Formamidopyrimidine-DNA glycosylase from Planctomycetota belongs to a family of enzymes that remove oxidized bases from DNA. The site considered here sets a mixed chemical problem: small greasy side chains lie among acids and arginines, so a binder must bury nonpolar surface while matching charges of both signs. The binder is an 80-residue minibinder whose first and third helices supply most of the contacts.

Every structure and every verdict below is a prediction model's opinion of the interface; nothing was measured at the bench. Each round edits the reference, the best design so far, and an edited design becomes the new reference only if it is predicted to do better.

Target sequence: MPELPEVETMRRGLLPIVGRQVVDVLKLPCPRKPIAVVPRIDHMRRRMVGETVEAIDRVGKRVVVVLASGDRLVIEPRMTGLVLVADPPDPLYLRLRFDVSGRKPTSFYYWDRRGLGNVRLYSPAEFTTQLGPEKLGPDALVMTADEYRSRLKASKRAVKVALLDQKVVAGIGNLYAAELLYVAGIHPEMACHRLTRDQWQRLADASVAVLEEAIRYEGSTLGDGTYRNALNQNGSYQNLHRVYGREGLPCPQCGTAIQRTVQAQRATFFCAACQSKRRRPTEFAVFKRQQ

Starting binder, the first reference: EITREERGALFLAHVDIWGALRRGEDLPAARLRRFFRRLARYEGTDDGREFLDFFFESVRRDASRRQRRAIEREYRRVFR

Backbone model:
Amino acid sequence: MPELPEVETMRRGLLPIVGRQVVDVLKLPCPRKPIAVVPRIDHMRRRMVGETVEAIDRVGKRVVVVLASGDRLVIEPRMTGLVLVADPPDPLYLRLRFDVSGRKPTSFYYWDRRGLGNVRLYSPAEFTTQLGPEKLGPDALVMTADEYRSRLKASKRAVKVALLDQKVVAGIGNLYAAELLYVAGIHPEMACHRLTRDQWQRLADASVAVLEEAIRYEGSTLGDGTYRNALNQNGSYQNLHRVYGREGLPCPQCGTAIQRTVQAQRATFFCAACQSKRRRPTEFAVFKRQQ
Amino acid sequence: EITREERGALFLAHVDIWGALRRGEDLPAARLRRFFRRLARYEGTDDGREFLDFFFESVRRDASRRQRRAIEREYRRVFR
């Protein structure tokens, strides 16, 4: 399921279309339940055709194609959506094709196996209303320790649950919440108001480091093979997961079996030894092993 | 190549060094040397090169000129 690293990888895969004109917008025949496309495809086509692609941006877990008009095509992959410039994993699930001027790639596609994603064309005003600071927290790649603390220091929510709240911080999902909390040495059930200033700093540092590492490895392709980059290739970060999907396997640092619990109806993976609930500042798994 | 366990340890050390860089702290030469000696075990491997590239990408982005010089000095002492 695409989170910030996977969506950023998709964004980068679309960079070759910057500066090109949109030539056509097509809804493709798919036997599955239709995805949400707003406005209707014929209206979307009329607004997009002839426009120059000015930029490819990302807002949280959404790819944003910025047109010279200021209109923004916003692609939200949700669970199984992909943005592709190459042949898809299975052409049965292609939903939309966008044709562009110039040399190859001459098209990009929205592909979605489960059809839970959406594609929306916003005016500048609509974009601000729907995806502005009232709807989304700061991007996880630039979120600071002070911002985490100021938003969450009074919260009684478990830190893992709070990290999944896109109004608090944009781009972190279930996979990367588990990975970054492991790196920060913070128990996923720890209530936000109980975190120390040092723990907020470790969280902020871990968030950026883990997400950037995952982007370098082009995201995670899980066992069901749903995520692919824009060239229909697997990500590689799944080979570097420390806790996610590793219940019963040894913690890479201490050897303690990775535990699985459930928080807000989602699986949570952690090392109880490295991610102690005790309020002990500076106790980090690496430091303990090295001492 | 680098095992999952060893990569985990190297990554945590990297995050600790990177956090100190962002806070403007000077890093003890011994700590940098220990990190580089650990990484040097994988010199000549694809994993070792990829990790070193990742580390120096972070240094170039976030280290001050003084911090970068100190890091490069300790790197050269270990990797010759």
């Amino acid at each position: 399921m695409p989170e910030l690293p996977e969506v950023e990888t998709m964004r980068r895969g679309l960079l070759p279309i910057v500066g090109r004109q949109v030539v056509d917008v097509l809804k493709l025949p798919c036997p599955r339940k239709p995805i949400a496309v707003v406005p209707r495809i014929d209206h979307m086509r009329r607004r997009m055709v002839g426009e120059t692609v000015e930029a490819i941006d990302r807002v949280g877990k959404r790819v944003v194609v910025v047109l010279a008009s200021g209109d923004r095509l916003v692609i939200e992959p949700r669970m199984t959506g992909l943005v592709l410039v190459a042949d898809p994993p299975d052409p049965l699930y292609l939903r939309l094709r966008f044709d562009v001027s110039g040399r190859k790639p001459t098209s990009f596609y929205y592909w979605d196996r489960r059809g839970l994603g959406n594609v929306r064309l916003y005016s500048p005003a609509e974009f601000t209303t729907q995806l502005g600071p009232e709807k989304l927290g700061p991007d996880a790649l630039v979120m600071t320790a002070d911002e985490y603390r100021s938003r969450l220091k009074a919260s009684k929510r478990a830190v893992k649950v709070a990290l999944l709240d896109q109004k608090v911080v944009a781009g972190i999902g279930n996979l990367y919440a588990a990975e970054l909390l492991y790196v920060a040495g913070i128990h996923p059930e720890m209530a936000c108001h109980r975190l120390t200033r040092d723990q907020w700093q470790r969280l902020a540092d871990a968030s950026v480091a883990v997400l950037e590492e995952a982007i370098r490895y082009e995201g995670s392709t899980l066992g069901d093979g749903t995520y692919r980059n824009a060239l229909n290739q697997n990500g590689s970060y799944q080979n570097l997961h420390r806790v996610y999907g590793r219940e019963g396997l040894p913690c890479p640092q201490c050897g303690t079996a990775i535990q699985r619990t459930v928080q807000a109806q989602r699986a949570t993976f952690f090392c109880a030894a490295c991610q102690s609930k005790r309020r002990r500042p500076t106790e980090f798994a690496v430091f303990k092993r090295q001492q | 190549e680098i095992t999952r366990e060893e990569r985990g340890a190297l990554f945590l050390a990297h995050v600790d060094i990177w956090g100190a860089l962002r806070r403007g702290e000077d890093l003890p030469a011994a700590r940098l040397r220990r990190f580089f000696r650990r990484l040097a075990r994988y010199e000549g491997t694809d994993d070792g090169r990829e990790f070193l590239d990742f580390f120096f990408e972070s240094v170039r982005r976030d280290a001050s000129r003084r911090q970068r010089r100190a890091i490069e000095r300790e790197y050269r002492r270990v990797f010759r």

Q: F11, on the binder's first helix, packs against the target's V183, A209, V210, E213 and R242. Were the binder to carry F11L, how would it fare against the target relative to the reference?

A: Likely worse than the reference, which stays as it was. The model cannot place the leucine variant with confidence, so its contacts can't be read. Leucine is still greasy but smaller and not aromatic, and it probably fills this broad contact less well.

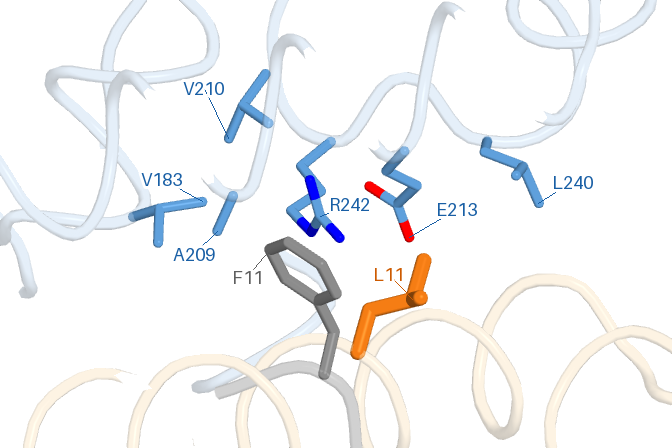
F11L, with the old side chain in gray, the new one in orange and the target's V183, A209, V210, E213, L240 and R242 in blue. Only one of the repeated predictions is pictured each time, with dashes for its possible hydrogen bonds; the text follows the consensus of the predictions, so the two can differ.

Q: E5, near the start of the first helix, rests on the target's P252. Tell me whether E5G affects how the binder binds the target.

A: It doesn't appear to; predicted binding is about the same, and the reference keeps E5. Glycine has no side chain to lay on P252, but the binder's backbone at this position now hydrogen-bonds to the target's Q253. The one contact may make up for the other.

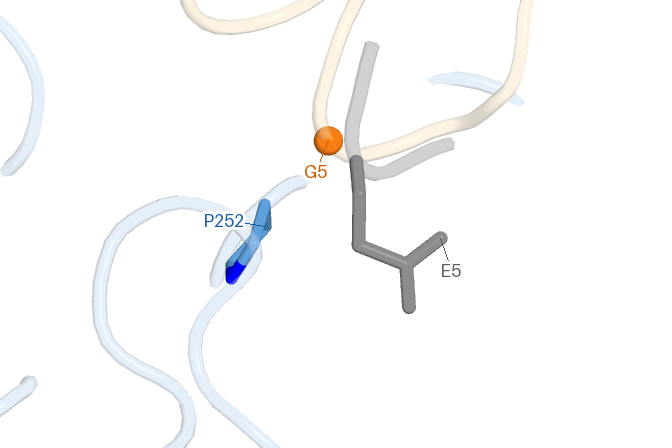
E5G beside the target's P252.

Q: F54, on the third helix, packs on the target's E213 and R216. Should I expect F54V to boost binding?

A: No, expect no change in the prediction; the reference keeps F54. The smaller V54 still touches R216 but not E213. Elsewhere, the binder's R7 loses its salt bridge with E213, while its E50 gains a hydrogen bond to the target's Y217. These shifts may roughly cancel.

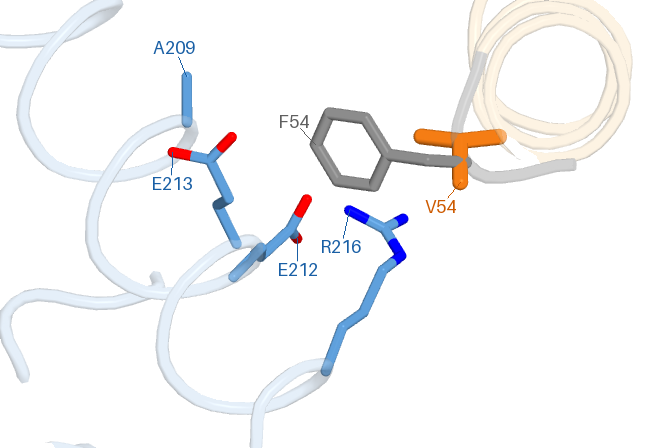
F54V with the target's A209, E212, E213 and R216.

Q: Two first-helix arginines change together. The side chain of R4 hydrogen-bonds to the target's backbone at H241 and packs on R246 and P252, with its charge uncomfortably near R246. R7 forms a salt bridge with E213, hydrogen-bonds to Y217 and packs on Y217 and L240, though it sits close to the like charge of R242. Were the binder to carry R4E and R7I, how would it fare relative to the reference?

A: Likely worse than the reference, which keeps both arginines. No reliable pose emerges for either new residue. Isoleucine has no charge to offer E213, which may be part of the cost, but the pair was not split, so neither edit can be blamed alone.

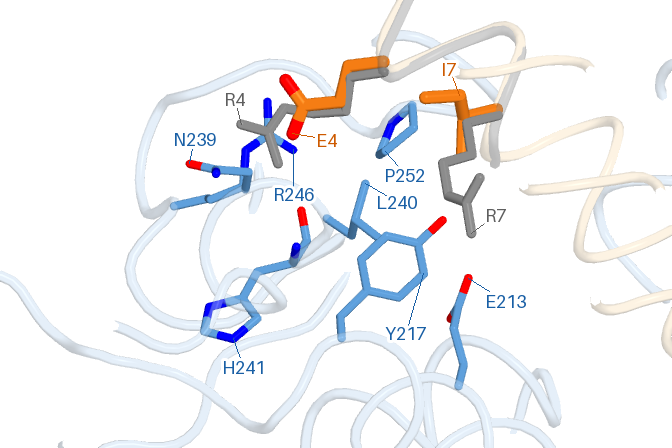
R4E and R7I, laid onto the earlier design's pose, with the target's E213, Y217, N239, L240, H241, R246 and P252.

Q: E57, on the third helix, forms a salt bridge with the target's R216. Tell me whether E57L affects how the binder binds the target.

A: It seems to: predicted binding weakens, and the reference keeps E57. The model is unsure where the leucine variant sits. The likely reason is simple: leucine carries no negative charge to pair with the arginine.

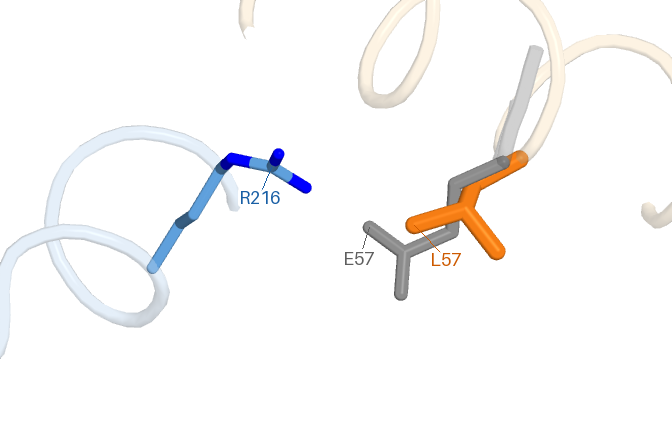
E57L beside the target's R216.

Q: D62, toward the end of the third helix, makes no lasting contact with the target. Should I expect D62Y to boost binding?

A: Yes, a boost is likely, and Y62 joins the reference. The tyrosine hydrogen-bonds to the target's E212. The binder's E50 also gains a hydrogen bond and packing on Y217, while E5 loses P252 and R61 comes near the like charge of R12. Replacing an acid with a neutral, polar side chain probably suits a spot beside E212.

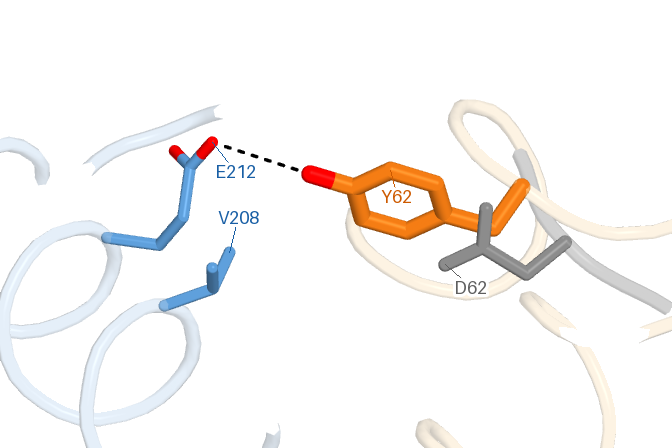
D62Y with the target's V208 and E212.

Q: In the new reference, E50 on the third helix has a salt bridge with the target's R216, and it hydrogen-bonds to and packs on Y217. Were the binder to carry E50D, how would it fare relative to the reference?

A: Likely better than the reference, so D50 is carried forward. Aspartate keeps the salt bridge and the hydrogen bond to Y217, and the binder's backbone here adds a hydrogen bond to R216. The shorter acid presumably keeps the useful charge while letting the chains sit closer.

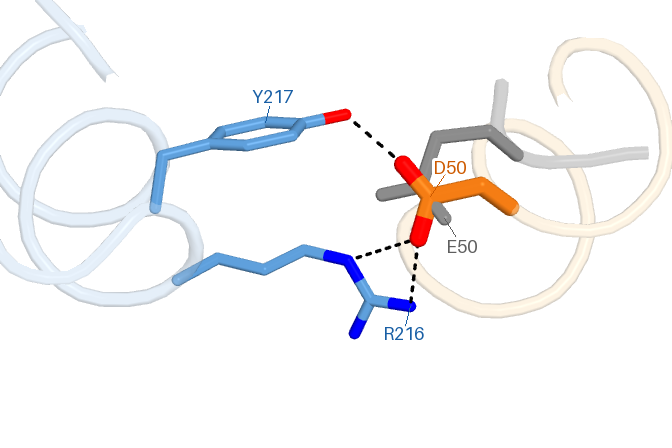
E50D with the target's R216 and Y217.

Q: F11 still packs on the target's V183, A209, V210, E213 and R242, and R61 on the third helix has a salt bridge with E212. Tell me whether F11Y and R61K, made together, affect how the binder binds the target.

A: They seem to: predicted binding weakens by a wide margin, and the reference keeps F11 and R61. Neither new side chain is placed with any certainty. Tyrosine brings a polar hydroxyl to a largely greasy contact, which may hurt, whereas lysine keeps the positive charge. Still, the two effects were never separated.

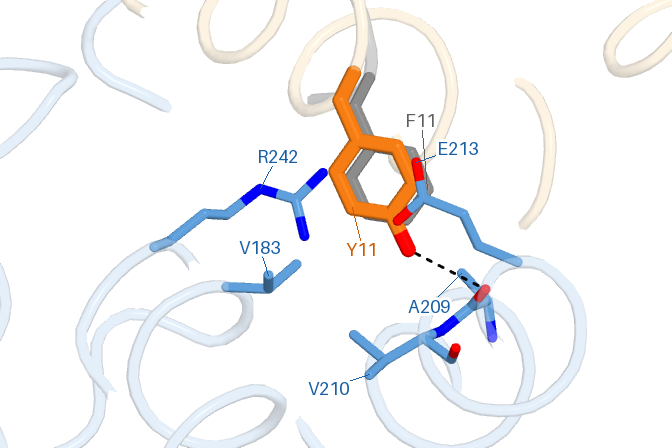
F11Y with the target's V183, A209, V210, E213 and R242.

Q: W18, further along the first helix, packs on the target's D205 and V208. Should I expect W18F to boost binding?

A: Yes, a large boost is likely, and F18 enters the reference. It packs on V208 and A209, giving up D205, and the binder's R22 now also touches V208. A smaller aromatic ring probably fits better against these small greasy residues.

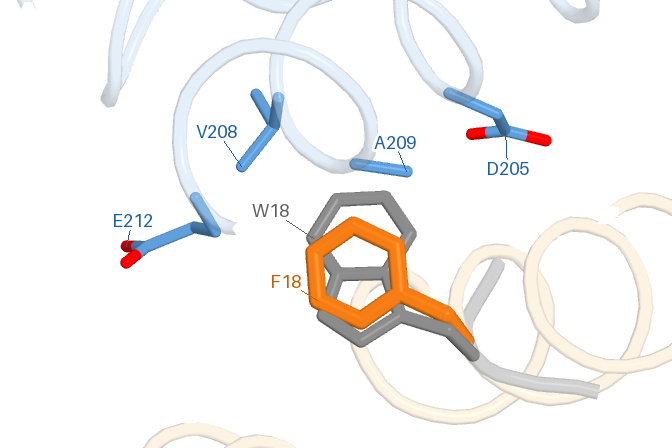
W18F with the target's D205, V208, A209 and E212.

Q: F18 now covers the target's V208 and A209, while the side chain of R22, also on the first helix, hydrogen-bonds to the backbone of M143 and packs on V208. Were the binder to carry F18L and R22V, how would it fare relative to the reference?

A: Likely far worse than the reference, which keeps F18 and R22. L18 touches the same two residues, but V22 has no steady partner, and the binder's R7 loses its salt bridge with E213. Valine cannot replace arginine's hydrogen bond, a plausible part of the loss, though the share due to each edit is unknown.

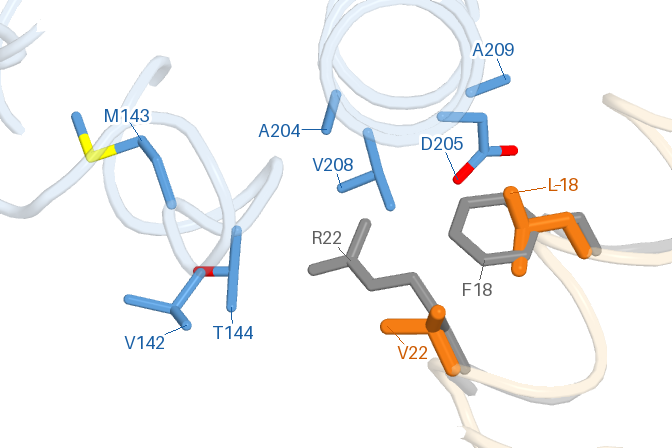
F18L and R22V with the target's V142, M143, T144, A204, D205, V208 and A209.

Q: G8, on the first helix, has no steady contact with the target. Tell me whether G8A affects how the binder binds the target.

A: It seems to: predicted binding improves, and A8 is carried forward. The alanine packs on P252, and the binder's E5 touches P252 again. R4 gains packing on R246, while V15 lets go of A209. A small nonpolar methyl group beside a proline is a likely source of the gain.

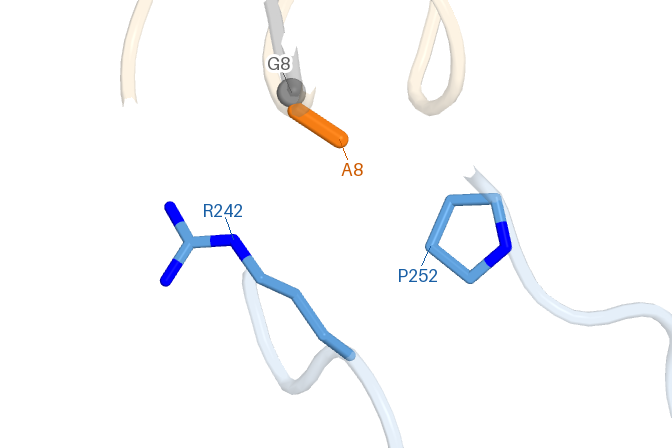
G8A with the target's R242 and P252.

Q: F18 remains packed on the target's V208 and A209. Should I expect F18R to boost binding?

A: No, expect a steep decline in predicted binding; F18 stays. R18 does gain a salt bridge with E212 and still touches A209, but it gives up V208, and the binder's R7 loses its salt bridge with E213. A charged side chain is probably a poor replacement for a greasy one here, even with an acid in reach.

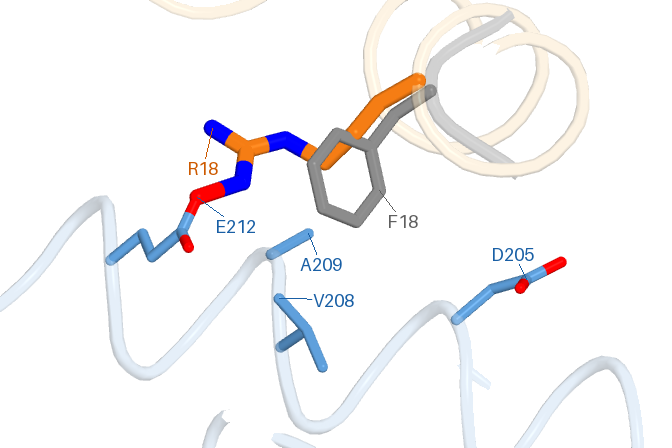
F18R with the target's D205, V208, A209 and E212.

Q: A8 packs on the target's P252, and Y62 both hydrogen-bonds to and packs on E212. Were the binder to carry A8K and Y62A, how would it fare relative to the reference?

A: Likely far worse than the reference, which keeps A8 and Y62. K8 leaves P252 for Y182 and R242, and A62 touches nothing steadily. Lysine beside an arginine sets like charges together, and alanine cannot hydrogen-bond through its side chain. Either could matter, and the pair does not show which matters more.

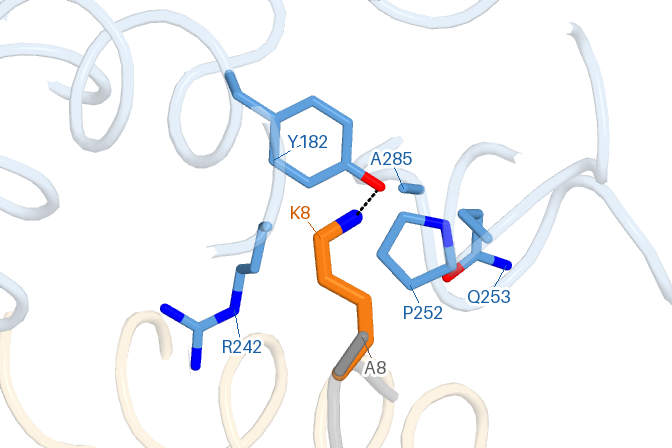
A8K with the target's Y182, R242, P252, Q253 and A285.

Q: A13, on the first helix, packs on the target's V286, while L21 on the same helix has no steady contact. Tell me whether A13Q and L21M together affect how the binder binds the target.

A: They seem to: predicted binding improves, and both edits join the reference. The contacts don't explain it well. Q13 loses V286, M21 reaches nothing steadily, and the only gain is the binder's V15 packing on A209. Which edit helps remains open.

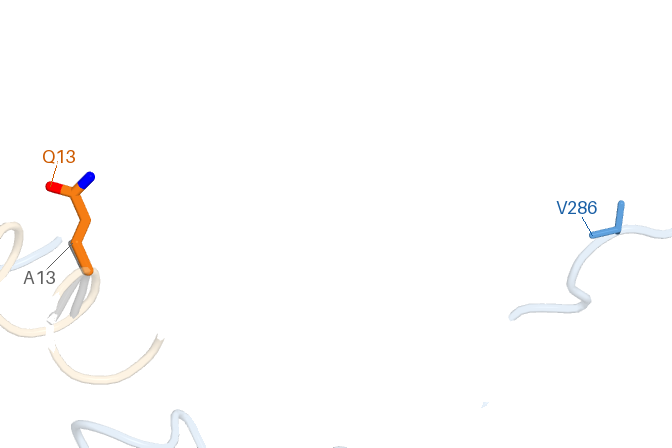
A13Q beside the target's V286.

Q: R23, near the end of the first helix, packs on the target's Q201 and has a salt bridge with D205. Should I expect R23L to boost binding?

A: No, expect a steep decline in predicted binding; the reference keeps R23. The leucine variant gets no trustworthy pose. Leucine cannot answer the negative charge of D205, which is the likeliest reason.

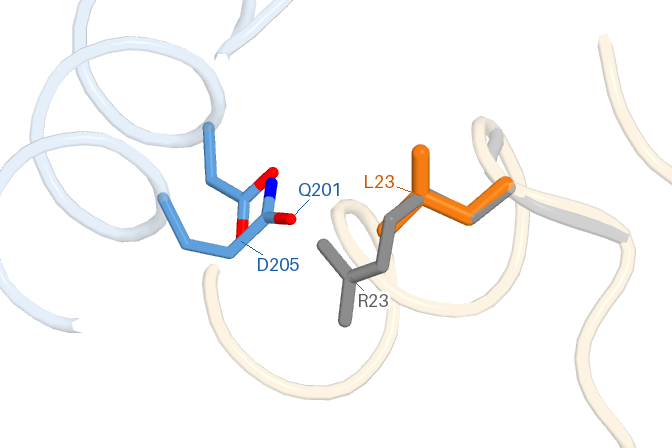
R23L, laid onto the earlier design's pose, with the target's Q201 and D205.

The best design overall is therefore the reference as it stands after A13Q and L21M. It carries G8A, A13Q, W18F, L21M, E50D and D62Y, and is predicted to bind far better than the starting binder.

Final binder sequence: EITREERAALFLQHVDIFGAMRRGEDLPAARLRRFFRRLARYEGTDDGRDFLDFFFESVRRYASRRQRRAIEREYRRVFR

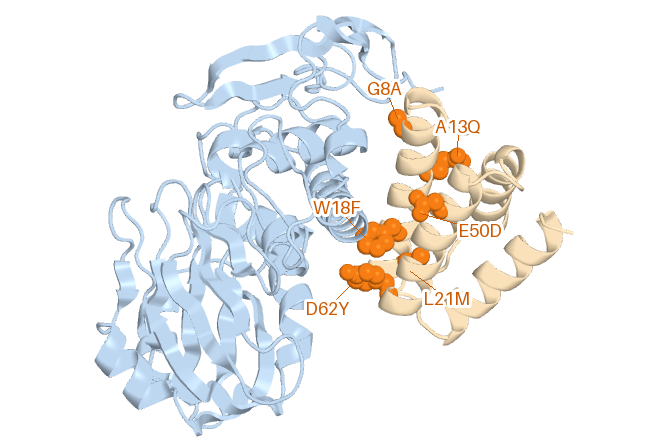
The whole final complex, with the target in pale blue, the binder in pale orange and the side chains that differ from the start as orange spheres.

Q: What, then, does this target want from a binder?

A: The predictions favor an aromatic, nonpolar core on the first helix. Phenylalanine at 11 covers V183, A209 and V210, and leucine there does worse. Tyrosine also fails, though only alongside R61K. At 18, phenylalanine on V208 and A209 beats tryptophan and arginine; leucine lost too, but in company with R22V.

Around that core, charges should oppose the target's own. Arginine at 23 suits D205, and acids at 50 and 57 suit R216, with aspartate preferred over glutamate at 50. R7 pairs with E213 and R61 with E212, but both were changed only in combination, so their separate worth is less certain. At 62, beside E212, tyrosine is favored over aspartate. Position 8 favors small, nonpolar alanine over glycine, while lysine there is doubtful, having been tried only with Y62A.

Positions 5 and 54 look forgiving, at least toward glycine and valine respectively. What to avoid is trading a paired charge for a greasy side chain, or putting a charge where the target offers V208 and A209.